Nanobody variants against a fungal Sen15 domain protein

The target was the tRNA-splicing endonuclease subunit Sen15 domain-containing protein from Agaricomycetes incertae sedis.

Target sequence: MCFFPQYTILSPYLARYPRSAGVIYQTYNDLLLAQQWSELEVVDLSFCQRVGFRGVRPEMDTRSYVVPCSLAEVLSMSWMQSAFEAFGEPQELYLAITSDDSSLVYYKLSLGMTKPPV

Starting nanobody, numbered sequentially rather than by an antibody scheme: QVQLVETGGGLVQPGGSLRLSCTASGFIFSVSKMYWVRQAPGKGLEWLSEISGDGGSTSYADSVKGRFTISRDNAKNTLYLQMNSLQPDDTAVYFCAKQGIFIGGSPGANGYWGQGTQVTVSS

Computed backbone of the complex, before any changes:
């Protein structure tokens, strides 16, 4: 079996998070190889039982943040809050959501505020 | 559950000082950017100051720069606003705030706010 370079970087995390290993691997390959993000770093998101990624998109000069997920997962507000906290509360992060047919879709989560209606 | 509770408001004479406190719970305070906002009677919200989670970066609206100082004590989960040289047009309800999460990237998602504390500057 041939080793891909991305497997060597990811392997300790895939072993640590076996239930998320598929979405981690698929998302990393999409960001690195298909989208060609630069400066791509792995970030441990232990509360979310996975890793996330931090890097620079080709069309941007600022860092972007990504959390791999499965469409089958139930995501709570506290789960999303923990993901933001683990990245140091960036203004935005992306959920990379994998469906059963291996399609991958990105959804933006953002921090913001307005005073709620009384 | 995020909870923010402001205290320290009251009546003060022009030129006086007050220190507001905001006690936080339900999130990791030490990584969260925090804000002070006020609302004067009959007016909209005015963003006054913000402070980074570690306290190393602060910024201020021009209307309060030099008079107000934002700070935090991460060991006590408490945010502060020291207000000096108060004038009648500083009269407002003062809120501490934290950003909330919304999907789709649209601005205007609800944040987390305290109940506010009234500051009245009057001779």
């Amino acid at each position: 079996m041939c080793f891909f370079p991305q497997y060597t970087i990811l392997s300790p995390y895939l072993a640590r998070y076996p239930r998320s290993a598929g979405v981690i691997y698929q998302t990393y390959n999409d960001l690195l190889l298909a989208q060609q993000w630069s400066e791509l770093e792995v970030v441990d998101l232990s509360f979310c039982q996975r890793v996330g990624f931090r890097g620079v998109r080709p069309e941007m000069d600022t860092r972007s943040y990504v959390v791999p997920c499965s469409l089958a997962e139930v995501l709570s507000m506290s789960w999303m809050q923990s993901a933001f906290e683990a990245f140091g509360e960036p203004q935005e992060l992306y959920l990379a959501i994998t469906s059963d047919d291996s399609s991958l879709v990105y959804y933006k989560l953002s921090l913001g505020m307005t005073k709620p209606p009384v | 559950q995020v909870q923010l509770v402001e205290t320290g408001g009251g009546l003060v004479q022009p030129g006086g000082s007050l220190r507001l406190s905001c006690t936080a719970s339900g999130f990791i305070f030490s990584v969260s950017k925090m804000y002070w906002v006020r609302q004067a009677p009959g007016k909209g919200l005015e963003w006054l100051s913000e402070i980074s989670g570690d306290g190393g970066s602060t910024s201020y609206a021009d209307s309060v720069k030099g008079r107000f100082t934002i700070s935090r004590d991460n060991a006590k989960n408490t945010l502060y606003l020291q207000m000096n040289s108060l004038q009648p047009d500083d009269t407002a309800v003062y809120f501490c705030a934290k950003q909330g999460i919304f999907i789709g990237g649209s601005p205007g998602a609800n944040g987390y706010w305290g109940q506010g504390t009234q500051v009245t500057v009057s001779s």

All structures and binding effects described here were predicted by computation, and none was measured.

The first mutant, F27->E + A109->L, scored far below the starting nanobody, which remained the parent sequence. In CDR1, F27 had only grazed target Q81 and E85, and in CDR3, A109 had lightly touched target G112, M113 and T114. The mutant could not be placed reliably on the target. Charge repulsion near E85 or crowding by leucine may have contributed, but neither change was tested alone.

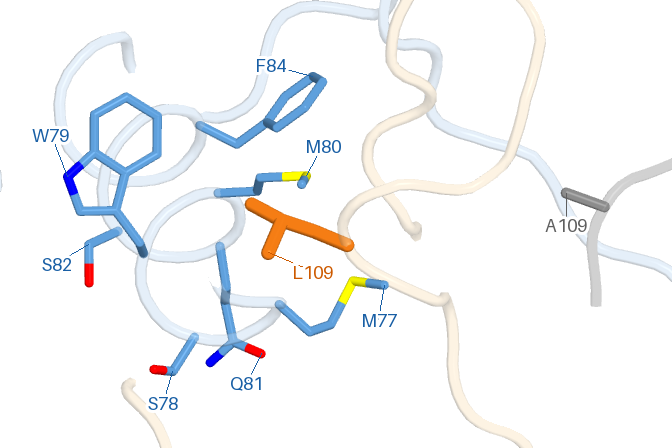
Binder A109->L overlaid on the parent pose, with the old side chain gray, the new one orange and target residues, including M77, M80, Q81 and F84, blue. The close-ups each come from a single predicted structure, whose polar contacts are dashed; the text goes by what most predictions agree on, which may be fewer bonds.

With F27->H, predicted affinity decreased sharply, and no dependable binding pose emerged. The phenylalanine's faint contacts with target Q81 and E85 did not explain so large a loss. It may instead have supported the shape of CDR1 in a way that more polar residues could not.

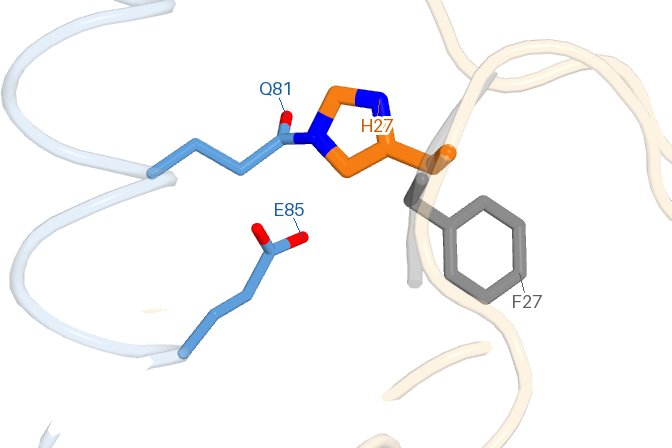
Binder F27->H on the parent pose, beside target Q81 and E85.

Q99->T + G105->W, both in CDR3, greatly underperformed the parent sequence in silico. Binder Q99 had hydrogen-bonded to target Q91 and rested against L111, G112 and M113, whereas G105 had made no lasting contact. The mutant's placement was uncertain. Threonine may have lacked glutamine's reach, although replacing a flexible glycine with tryptophan could also have distorted the loop.

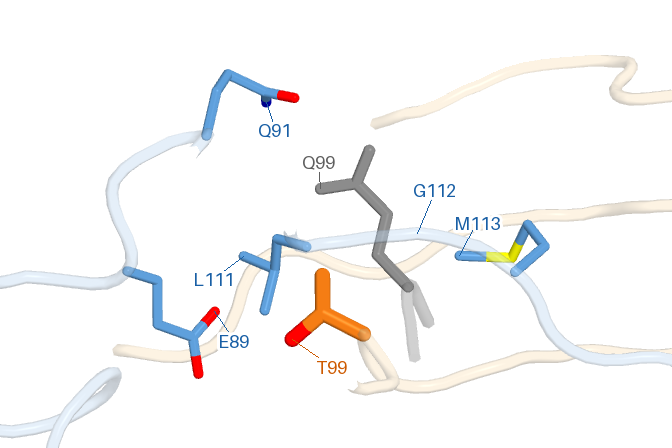
Binder Q99->T with target E89, Q91 and L111 to M113.

The CDR1 pair S32->T + Y35->V made the modelled interaction much weaker. Binder S32 had formed a hydrogen bond with target E89, and Y35 had lain against target M113. Threonine kept a hydroxyl but added a methyl group, while valine removed a broad aromatic surface suited to methionine. With no trustworthy complex to inspect, either change could have been responsible.

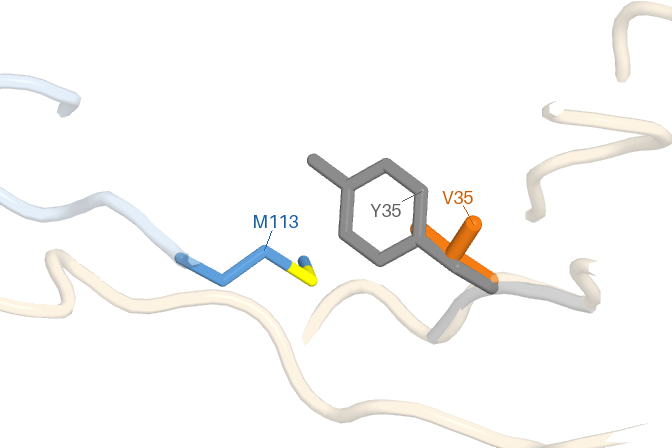
Binder Y35->V superimposed on the parent pose, next to target M113.

V31->D scored far below the parent sequence. This CDR1 valine had sat against target E85 and E89, and the aspartate mutant found no convincing pose. Repulsion was the likely cause, since the change put a negative charge beside two glutamates.

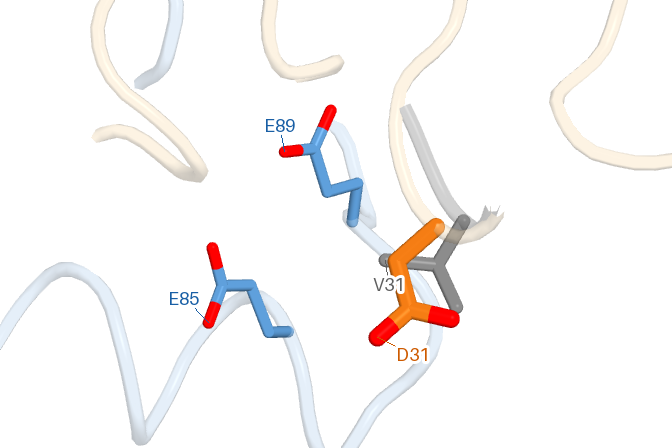
Binder V31->D on the parent pose, with target E85 and E89.

Predicted affinity decreased steeply with Q99->H. The glutamine had bridged target Q91 and the L111 to M113 stretch, but no reliable arrangement was found for histidine. Although histidine can also form hydrogen bonds, its rigid ring probably fitted this space less well than a slender, flexible side chain.

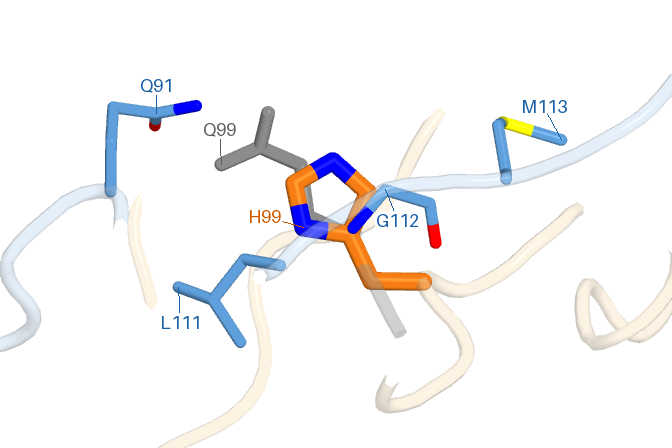
Binder Q99->H among target Q91, L111, G112 and M113.

The CDR3 change I101->L underperformed in silico by a wide margin. Isoleucine had nestled against target M77, M80, Q81 and F84, a largely hydrophobic helical surface, and leucine left the binding mode unresolved. Because the two are equal in size and similarly nonpolar, the result suggested that the position of the side-chain branch mattered.

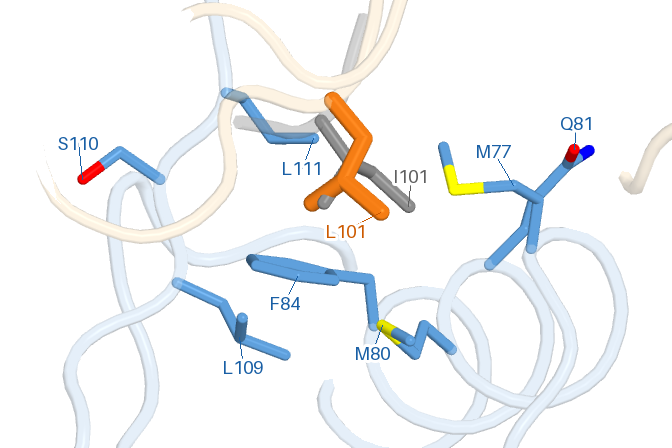
Binder I101->L with target M77, M80, Q81, F84 and L109 to L111.

After Y112->L, at the end of CDR3, the modelled interaction became much weaker. The tyrosine had no persistent contact with the target, so the interface did not explain why the mutant lacked a credible pose. An indirect role in supporting the loop was one possibility.

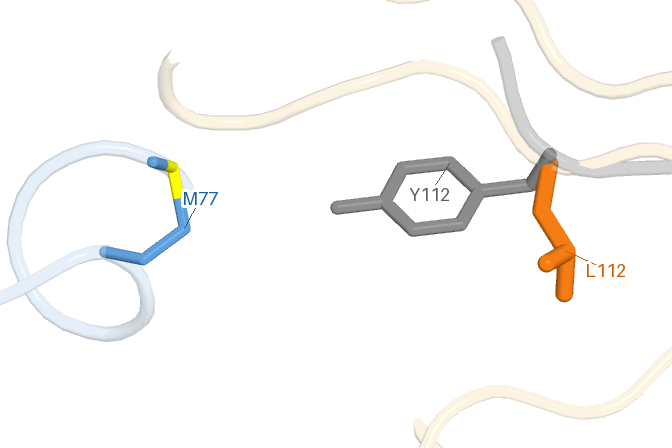
Binder Y112->L overlaid on the parent pose, with target M77.

K98->D + G105->S scored far below the parent sequence and gave no well-defined complex. In CDR3, K98 had formed a salt bridge with target E89, while G105 had no regular partner. Reversing the charge probably turned attraction into repulsion, although the serine's contribution was not separated.

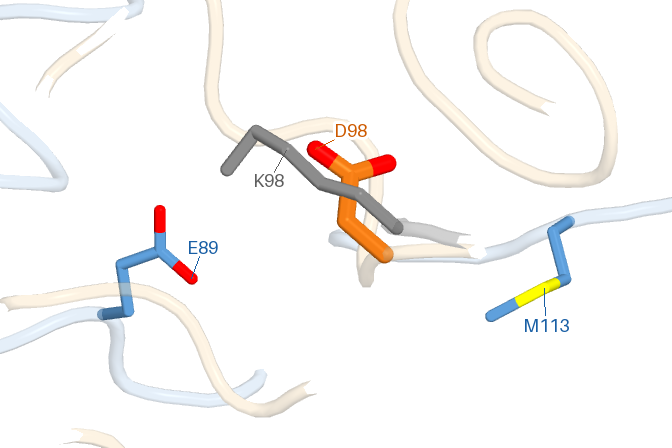
Binder K98->D on the parent pose, with target E89 and M113.

F102->Y + A109->P outperformed the starting nanobody in silico and became the parent sequence. Like phenylalanine, binder Y102 made a backbone hydrogen bond with target S110 and lay along S110, L111 and G112. Binder P109 only brushed target T114, where alanine had also grazed G112 and M113. These similar contacts did not account for the gain. Proline may have stiffened CDR3, but neither change could be credited alone.

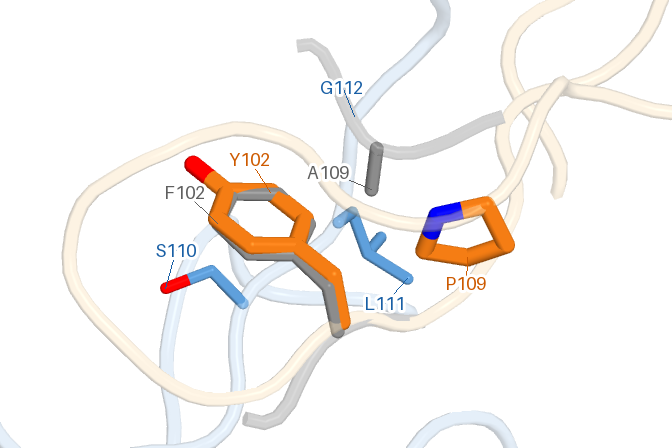
Binder F102->Y + A109->P with target S110, L111 and G112.

On this new parent, K98->Y caused a large decrease in predicted affinity. Tyrosine could not replace the lysine's salt bridge to target E89, and the mutant's position on the target was uncertain. Together with the aspartate mutant, this suggested that a positive charge was needed here.

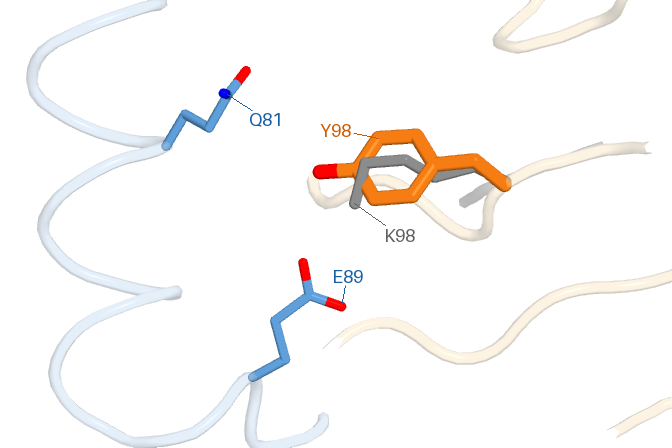
Binder K98->Y superimposed on the parent pose, with target Q81 and E89.

G104->V made the modelled interaction stronger and was carried forward. The glycine had shared a backbone hydrogen bond with target K108 in the starting complex, but hardly touched it in the current parent. Valine formed that bond and also packed against K108, while binder framework residue W113 gained contact with target K115. Valine favors an extended backbone, which may have steadied CDR3 alongside the target strand.

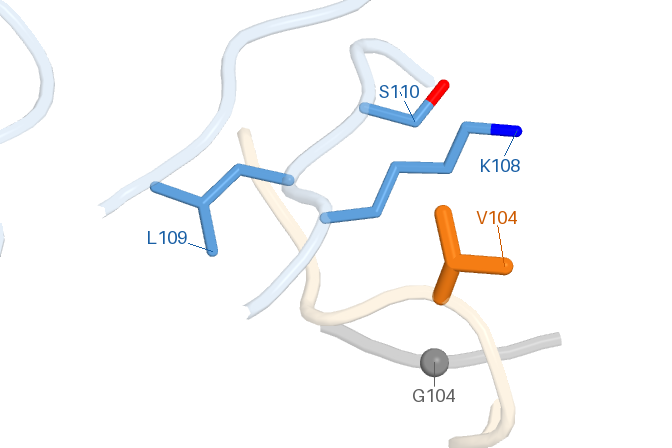
Binder G104->V beside target K108, L109 and S110.

The I101->G mutant scored far below the parent sequence. In that parent, the isoleucine had touched target L109 as well as M77, M80, Q81 and F84, linking strand and helix. Glycine yielded no reliable pose, presumably because it removed this hydrophobic packing and loosened the loop.

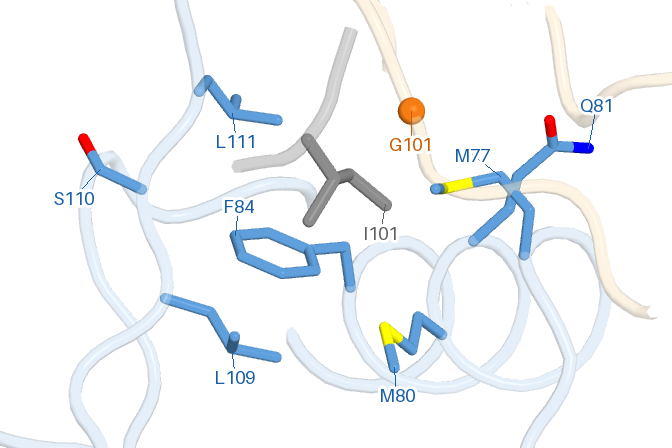
Binder I101->G on the parent pose, with target M77, M80, Q81, F84 and L109.

With I28->K + G108->P, predicted affinity increased, and both changes entered the parent sequence. Binder K28 kept the isoleucine's backbone hydrogen bond and packing with target E85. Binder P108 skimmed target M113 and T114, where glycine had skimmed only T114, and binder W113 lost its contact with target K115. Lysine may have suited the acidic surroundings, though no salt bridge appeared, and proline may have restrained CDR3. Their effects were not separated.

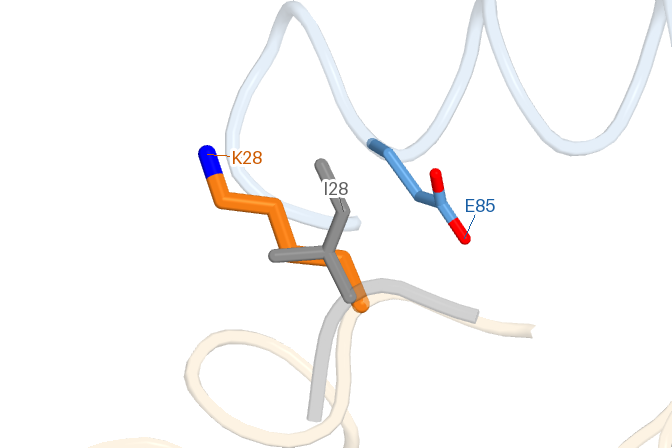
Binder I28->K next to target E85.

F27->H + V104->W underperformed heavily in silico and was not kept. Binder H27 remained at the fringe of target Q81 and E85, and W104 retained the valine's backbone hydrogen bond and packing with target K108, so the contacts did not explain the loss. F27->H had been very damaging alone and was a plausible cause, leaving the effect of tryptophan unknown.

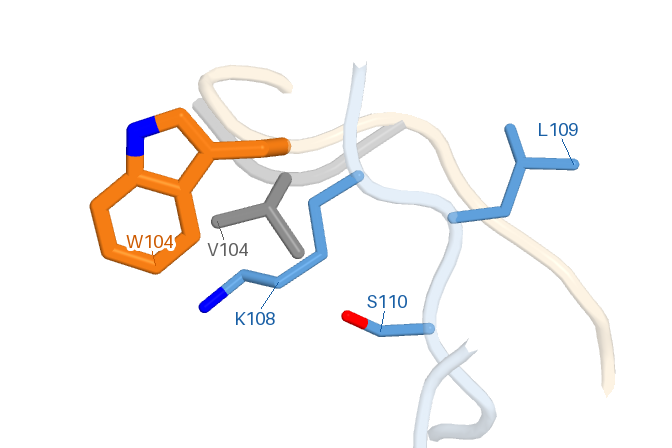
Binder V104->W beside target K108, L109 and S110.

The best design overall carried I28->K + F102->Y + G104->V + G108->P + A109->P. It scored far above the starting nanobody, and its interface was predicted with confidence.

Final sequence: QVQLVETGGGLVQPGGSLRLSCTASGFKFSVSKMYWVRQAPGKGLEWLSEISGDGGSTSYADSVKGRFTISRDNAKNTLYLQMNSLQPDDTAVYFCAKQGIYIVGSPPPNGYWGQGTQVTVSS

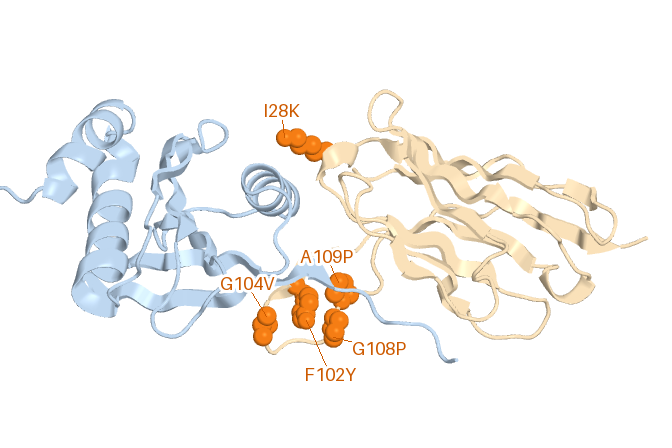
The whole final complex, with the target pale blue, the binder pale orange and side chains that differ from the start as orange spheres.

The predictions favored a CDR3 running along the target's K108 to G112 strand, with backbone hydrogen bonds from binder G100, Y102 and V104 to target G112, S110 and K108, respectively. Valine was preferred to glycine at binder position 104, and position 102 accommodated either aromatic residue tried. Position 101 called for isoleucine against target M80, Q81, F84 and L109, with binder I103 also covering L109. Glutamine was preferred at position 99, beside target L111 to M113, and binder Y35, W47, A97 and W113 gave target M113 a largely aromatic surround.

At the target's acidic E85 and E89, the models favored keeping binder K98 for its salt bridge, S32 for its hydrogen bond and an uncharged V31. Lysine at binder position 28 and prolines at 108 and 109 belonged to improved mutants, though each arrived with another change. In the final model, binder P109 also rested on target G112 and shared a backbone hydrogen bond with T114. The predictions argued against placing acidic residues near E85 and E89, losing the charge of binder K98, or reshaping Q99 and I101. They also favored retaining binder F27 and Y112, where single changes were costly despite little or no contact with the target.